# Transketolase minibinder: mutant notes

The target is transketolase from a Pseudomonadota bacterium; the sequence may be a single domain of it.

Target sequence: MTGLRSIPNLNVFRPADAAETFECWDHAISFDGTPSIIAVSRQKVDPIRKEFTKENKCSAGAYEISRTKSEIDLTILATGSEVNLAIEVSQKLATENIYSKVISMPCHELFDIQKKEYKSKILNETKHKISIEASTTDYWKKYVGENGIAFGIDDFGKSAPYQKIYEHFGLTTINIVKKVKEMINK

Starting binder, the first baseline: SREELRKRMEEVYEEVMKYLKENYNIKEVYDYEDYTEVYAVPKDADEDDEDVEILIFIHPKLKDN

Computed backbone of the complex, before any changes:
Amino acid sequence: MTGLRSIPNLNVFRPADAAETFECWDHAISFDGTPSIIAVSRQKVDPIRKEFTKENKCSAGAYEISRTKSEIDLTILATGSEVNLAIEVSQKLATENIYSKVISMPCHELFDIQKKEYKSKILNETKHKISIEASTTDYWKKYVGENGIAFGIDDFGKSAPYQKIYEHFGLTTINIVKKVKEMINK
Amino acid sequence: SREELRKRMEEVYEEVMKYLKENYNIKEVYDYEDYTEVYAVPKDADEDDEDVEILIFIHPKLKDN
Repeated sequence: MTGLRSIPNLNVFRPADAAETFECWDHAISFDGTPSIIAVSRQKVDPIRKEFTKENKCSAGAYEISRTKSEIDLTILATGSEVNLAIEVSQKLATENIYSKVISMPCHELFDIQKKEYKSKILNETKHKISIEASTTDYWKKYVGENGIAFGIDDFGKSAPYQKIYEHFGLTTINIVKKVKEMINK
Repeated sequence: SREELRKRMEEVYEEVMKYLKENYNIKEVYDYEDYTEVYAVPKDADEDDEDVEILIFIHPKLKDN
């Protein structure tokens, strides 16, 4: 995915569920100036959105899907199939009194062109930020900053089932929660 | 101009397909008038059907006449 995002003049979408898939398609077909690629997994994923809205939220590139408290300690960014893992992490952290919001980011390119105020609303509410994507992490570092952690796959050269890949690189709820607790308690 | 836009779209398409061929095992390609569907498995993942990704390249329709 990161390699696709380096292609200039291309919007790269990774929708997280059926609702986001519809919104990403709707955006992509309505715009003539910039081609798009939509990457959809055939694996089944749980819906992340409980209600449809008239607003196309994916058109902003990133949006808040949930939070565990009005005042929060952590922002969790995720894309595609990793958004469900991010929600799981957020819920687990709340049981340990660490409160967070989850941001679904189906399209980095659309988010990057948003107004400064919108980007700040998404990224700058909390000091600590993490990202979760089963891909290389370099593209996420500009969002999570020095006080954050980008969870991903930076050195992978062998075929394996998704479950074993996630376990090998620590893309599990248990490991992510552990790392977040270490980061925040510094 | 339309010719400049068409050339840019073709260049982006070629870069996308180059990336996919280098990083994916391509299973099927379906070309439609306004988009291309690619069914592919990343080379660094298992090649079973559960790992197949659908990559949909959507490009503007640019016709002469």

Every structure here is a model, and every verdict on binding is a prediction read from a modelled interface, not a measurement.

## 1. V52T

Judged against the baseline, V52T is predicted to confer no real change in binding. Binder residue V52 sits in the loop before the third strand, where it packs on target R42 and shares a backbone-backbone hydrogen bond with it. T52 keeps the packing but loses the bond in the model. Valine and threonine are close in size, which may be why the swap costs so little. The baseline keeps V52.

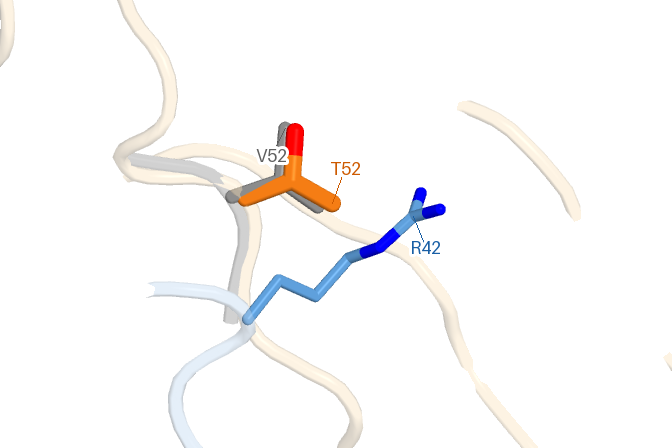
Close-up of V52T with target residue R42; the old side chain is gray, the new one orange and the target blue. Only one of the repeated predictions is pictured each time, with dashes for its possible hydrogen bonds; the discussion ignores those that don't recur across predictions.

## 2. M9Y

In our computational screen, M9Y is predicted to strengthen binding, and by a large margin. Position 9 is on the binder's first helix, where M9 packs only on target P35. Y9 keeps that contact, adds packing on target D32, and its side chain hydrogen bonds to the backbone of D32. Nearby, binder L5 now packs on target G33, and R8 bonds to the backbone of G33. Some contacts go: Y19 loses its bond to the backbone of target M1, and V16 and F57 both leave target L10. The likely reason for the gain is that tyrosine offers both an aromatic ring and a polar hydroxyl, while methionine offers only a greasy chain. Y9 joins the baseline.

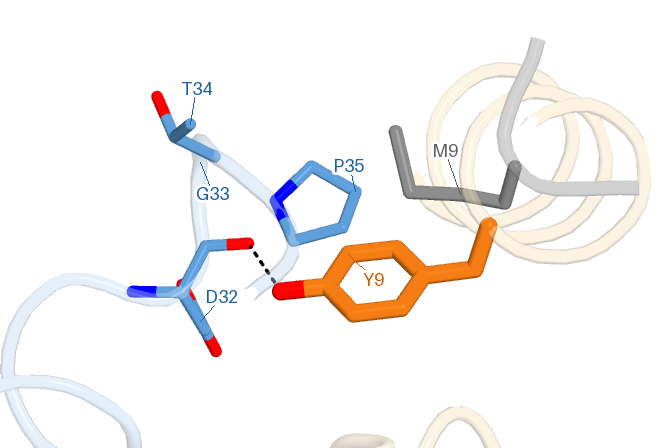
Close-up of M9Y with target residues D32, G33, T34 and P35.

## 3. P60I

The short version for P60I: likely better binding. In the baseline, P60, at the end of the binder's third strand, packs on target D32. I60 turns instead to target W25, A28 and I38, and forms a backbone-backbone hydrogen bond with target S36. The whole pose shifts: binder R2 gains a salt bridge with D32 and Y9 reaches T34, while R8 loses its bond to G33 and I54 its backbone bond with V40. A plausible reason is that proline has one fewer backbone group for hydrogen bonding, and isoleucine brings a larger greasy side chain to a greasy patch. I60 joins the baseline.

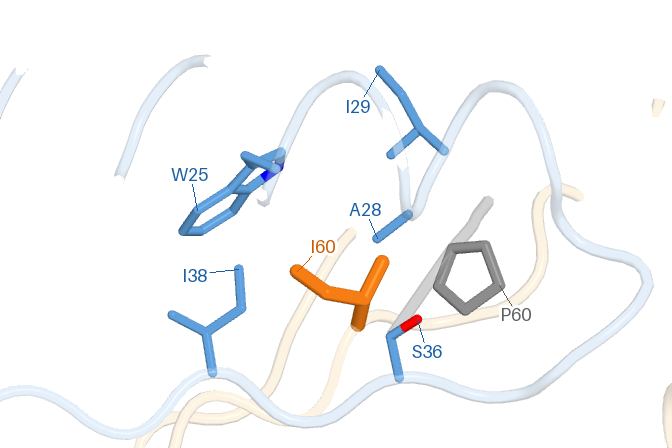
Close-up of P60I, the old binder laid onto the new pose, with target residues W25, A28, I29, S36 and I38.

## 4. I56K

The I56K mutant's predicted binding underperforms the baseline. I56 lies in the third strand, packing on target V40 and R42 and sharing a backbone-backbone hydrogen bond with V40. K56 pairs with the backbone of target I38 instead, and its side chain packs on nothing. Binder D44 also lets go of target K158. Lysine's positive charge probably suits this spot poorly, with target R42, also positive, close by. I56 stays.

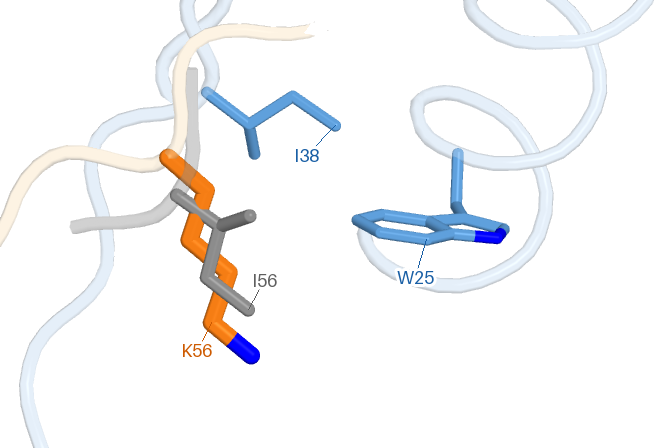
Close-up of I56K, the old binder laid onto the new pose, with target residues W25 and I38.

## 5. I60F

I60F against the target: unfavorable, and by a wide margin in the prediction. I60 packs on target W25, A28 and I38 and bonds to the backbone of S36. F60 gives up all of these and packs on target L10 and P35 in a shifted pose. The salt bridge from binder R2 to target D32 is lost too. New contacts from binder H59 to target A28 and I29, and a bond from R8 to the backbone of G33, don't make up for it. The phenylalanine ring is probably too bulky for the place isoleucine fills. I60 stays.

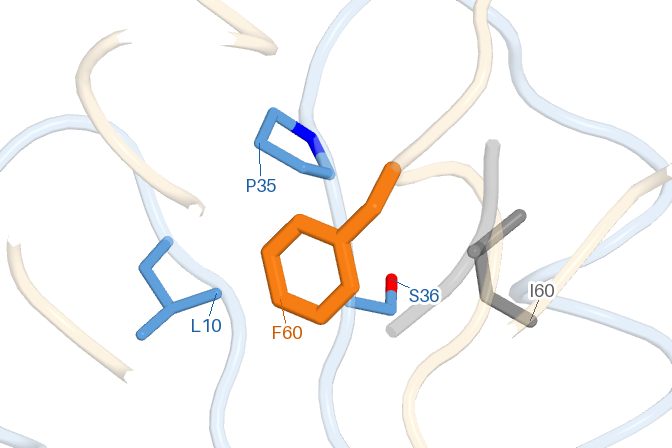
Close-up of I60F, the old binder laid onto the new pose, with target residues L10, P35 and S36.

## 6. D44S/E53L/L62F

Judged against the baseline, D44S/E53L/L62F is predicted to confer much weaker binding. All three swaps are in binder loops. S44 trades packing on target K158 for hydrogen bonds with S159. L53 loses the hydrogen bond that E53 makes to target S41, and pairs with R42 through its backbone. F62 no longer packs on target D32 as L62 does. Contacts to D32 from binder R2 and Y9 vanish as well. Losing so much around one acidic residue may explain the drop, but the swaps came together and none can be blamed alone. The baseline is unchanged.

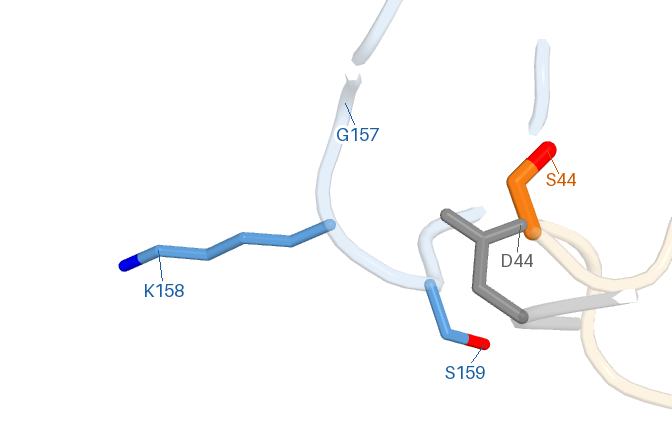
Close-up of D44S with target residues G157, K158 and S159.

## 7. V52T

In our computational screen, V52T is predicted to leave binding unchanged, this time on the baseline with Y9 and I60. In this pose V52 only grazes target Q43, and T52 makes no steady contact at all. With so little contact to lose, a neutral result is what one would expect. V52 stays.

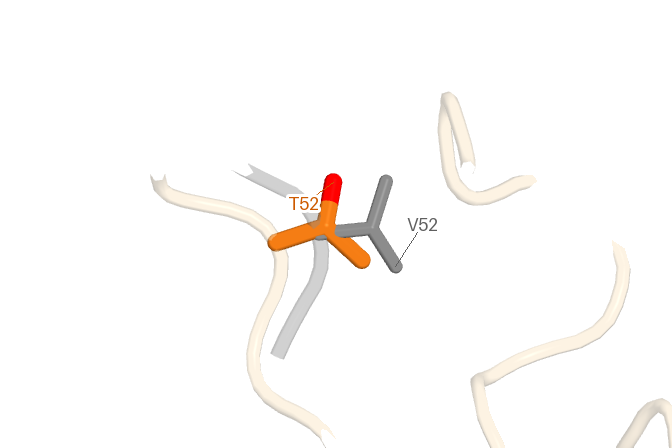
Close-up of V52T, with no target residue close enough to be drawn.

## 8. V16I/I60V/L62F

The short version for V16I/I60V/L62F: likely far worse binding. On the first helix, I16 keeps V16's packing on target L4 and adds L10 and I37. V60 keeps W25, A28 and the backbone bond with S36 but loses I38, which binder I58 also leaves. F62 again makes no steady contact, where L62 packs on target D32. The bigger side chain at 16 gains contacts, so the harm more likely comes from the other two swaps, though this mutant can't separate them. The baseline is unchanged.

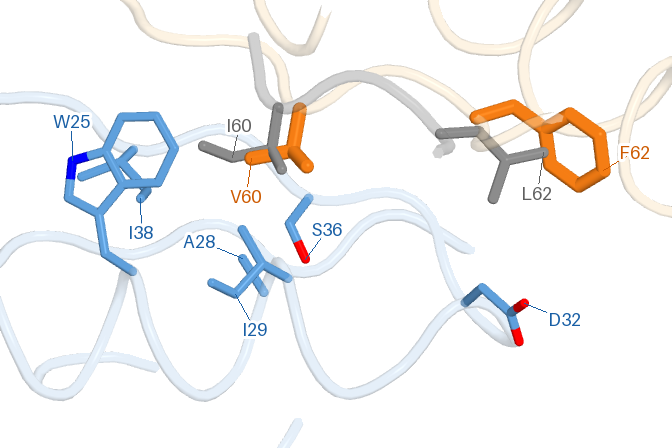
Close-up of I60V and L62F with target residues W25, A28, I29, D32, S36 and I38.

## 9. Y13W/D49N/E53D

The Y13W/D49N/E53D mutant's predicted binding is on a par with the baseline. W13, on the first helix, packs on target I37, where Y13 touches nothing steadily. N49 loses a marginal contact with P161. D53 keeps E53's hydrogen bond to target S41 but packs on Q43 and Y162 instead of S41. Binder Y9 drops its bond to the backbone of T34. Aspartate carries the same charge as glutamate, which may be why the S41 bond survives. Gains and losses may simply cancel, and none of the swaps is carried forward.

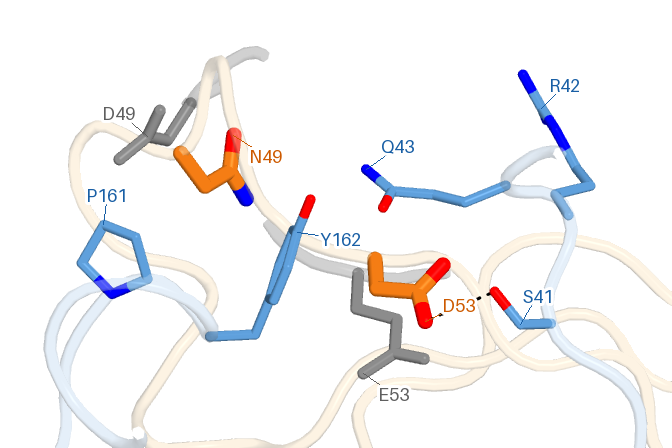
Close-up of E53D and D49N with target residues S41, R42, Q43, P161 and Y162.

## 10. Y9M/V12T/I60P

Y9M/V12T/I60P against the target: strongly unfavorable, as predicted. M9 loses Y9's hydrogen bonds to the backbones of target D32 and T34, keeping P35 and adding F31. T12 packs on target L10 and P35 just as V12 does. P60 swaps the W25, A28 and I38 patch and the S36 backbone bond for F31. The pose shifts, and the salt bridge from R2 to D32 breaks. With T12's contacts intact, the losses at 9 and 60 are the likelier cause, though the two can't be told apart here. The baseline keeps Y9, V12 and I60.

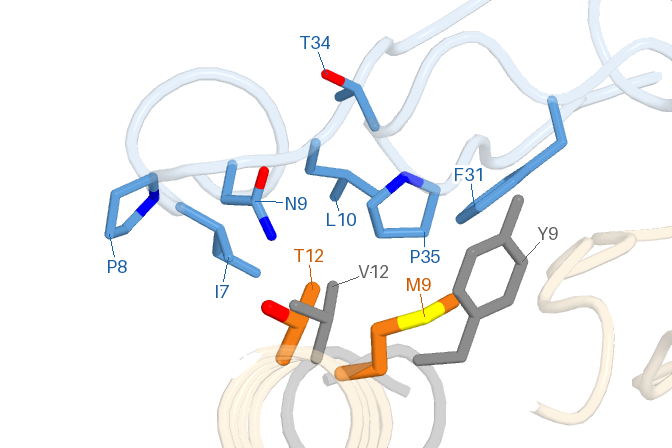
Close-up of Y9M and V12T with target residues I7, P8, N9, L10, F31, T34 and P35.

## 11. L55I

Judged against the baseline, L55I is predicted to make no real difference to binding. L55, in the third strand, packs on target S41; I55 only brushes A39 and V40. Binder D44 also loses K158. The two side chains are equally greasy and the same size, which fits a neutral result. L55 stays.

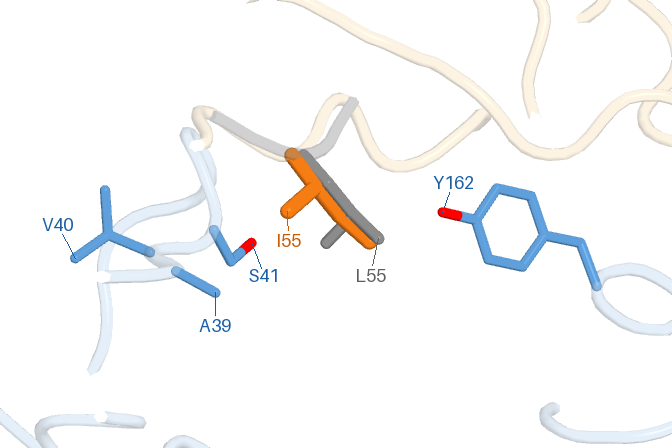
Close-up of L55I with target residues A39, V40, S41 and Y162.

## 12. L62M

In our computational screen, L62M is predicted to weaken binding severely. L62, in the tail after the third strand, packs on target D32; M62 makes no steady contact, though neighboring K63 picks D32 up. Binder D44 loses K158 and I58 loses I38. This is a single swap, so the drop belongs to position 62, but these modest changes don't really explain its size. L62 stays.

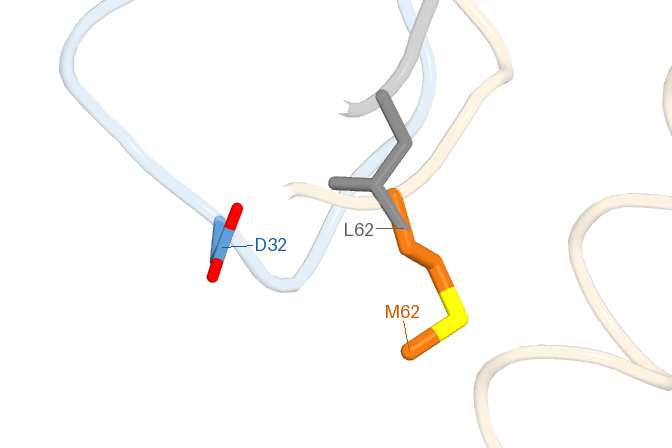
Close-up of L62M with target residue D32.

## 13. Y19F

The short version for Y19F: likely no change. Y19, on the first helix, packs on target G3 and L4, and F19 does the same. The swap removes only a hydroxyl, which makes no hydrogen bond to the target in this baseline, so little seems to be lost. Y19 stays.

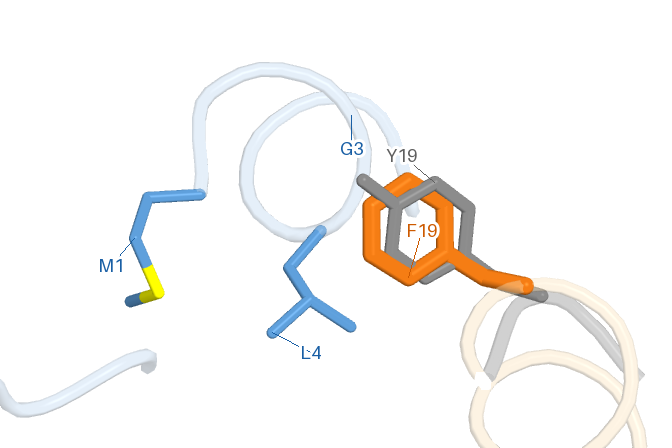
Close-up of Y19F with target residues M1, G3 and L4.

## 14. V12T/I54V/H59W

The V12T/I54V/H59W mutant is predicted to outperform the baseline. T12 still packs on target L10 and P35, and V54 keeps both the packing and the backbone bond with R42. The visible change is at 59, in the third strand: H59 packs on target I37, while W59 packs on P35. Binder E53 also gains Y162, while Y9 loses its bond to T34 and I58 loses I38. A large aromatic against proline is a plausible source of the gain, but the swaps aren't separated. All three join the baseline.

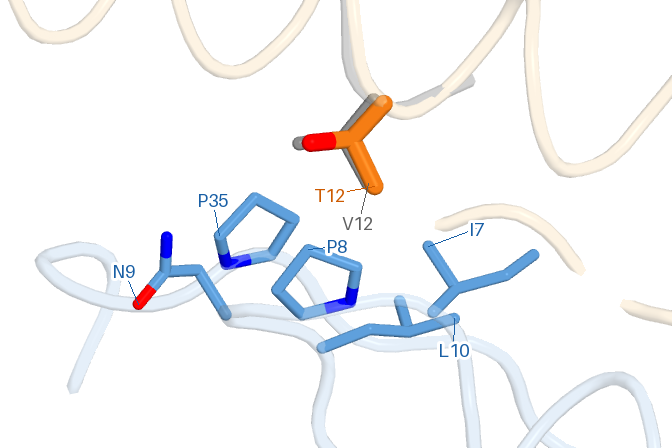
Close-up of V12T with target residues I7, P8, N9, L10 and P35.

## 15. E15M

E15M against the target: no predicted effect. E15 packs on target I7 from the first helix, and so does M15. The glutamate's charge seems to do no particular work here, since an uncharged chain serves equally well. E15 stays.

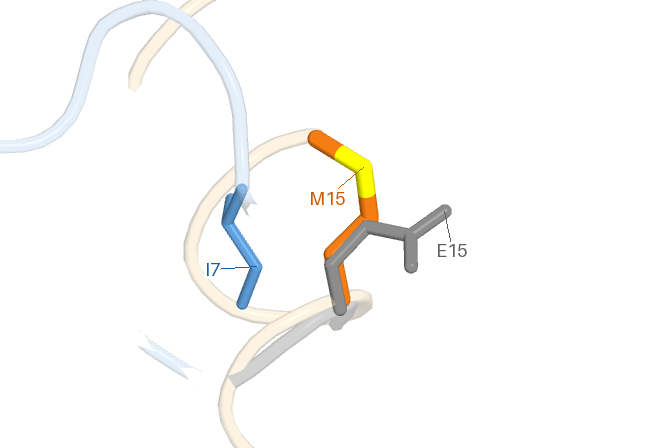
Close-up of E15M with target residue I7.

## 16. L55F

Judged against the baseline, L55F is predicted to confer far weaker binding. L55 packs on target S41; F55 leaves it for L4, I37 and A39, and binder E53 loses Y162. Y9 regains its bond to the backbone of T34. More greasy contact doesn't help here, perhaps because the bulky ring disturbs the strand around it. L55 stays.

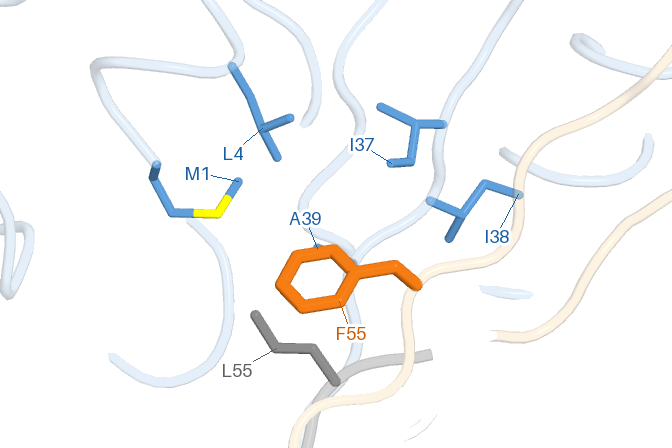
Close-up of L55F, the old binder laid onto the new pose, with target residues M1, L4, I37, I38 and A39.

## The overall best

The best design is the V12T/I54V/H59W mutant, which also carries M9Y and P60I. It is predicted to bind far better than the starting design.

Best binder sequence: SREELRKRYEETYEEVMKYLKENYNIKEVYDYEDYTEVYAVPKDADEDDEDVEVLIFIWIKLKDN

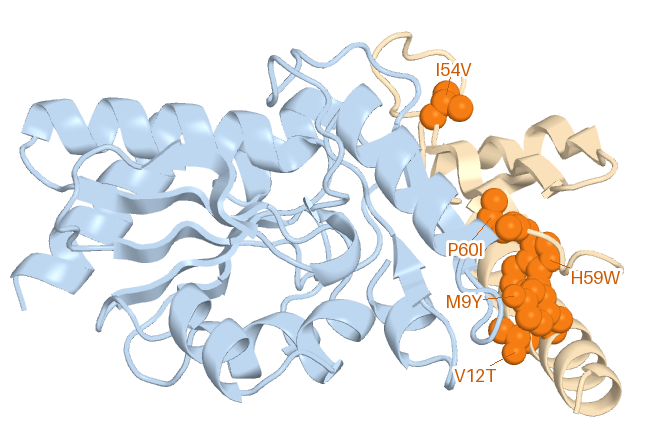
The whole final complex, target pale blue and binder pale orange, with the side chains that differ from the start as orange spheres.

## What this target wants from a binder

The predictions favor a first helix that meets the target's D32 to P35 loop with tyrosine at position 9, an aromatic that can also hydrogen bond. Methionine does worse there at the start, and returning to it coincides with a large loss. In the final model, R2 and R8 support this edge through D32 and G33, though neither was varied.

The third strand is the other half of the interface. Position 60 favors isoleucine, which fills the patch around W25, A28 and I38; proline is weaker and phenylalanine much weaker, while valine appears only in a losing combination. Position 56 wants a greasy side chain, not lysine. Position 55 accepts leucine or isoleucine but not phenylalanine. Position 62 favors leucine: methionine is costly alone, and phenylalanine appears only in losing combinations. Tryptophan at 59 looks promising beside P35, but arrives with two other swaps.

Positions 15, 19 and 52 tolerate the swaps tried, so they are poor places to look for large gains. The main things to avoid are bulky rings at 55 and 60, charge at 56, and counting contacts as if each were worth the same.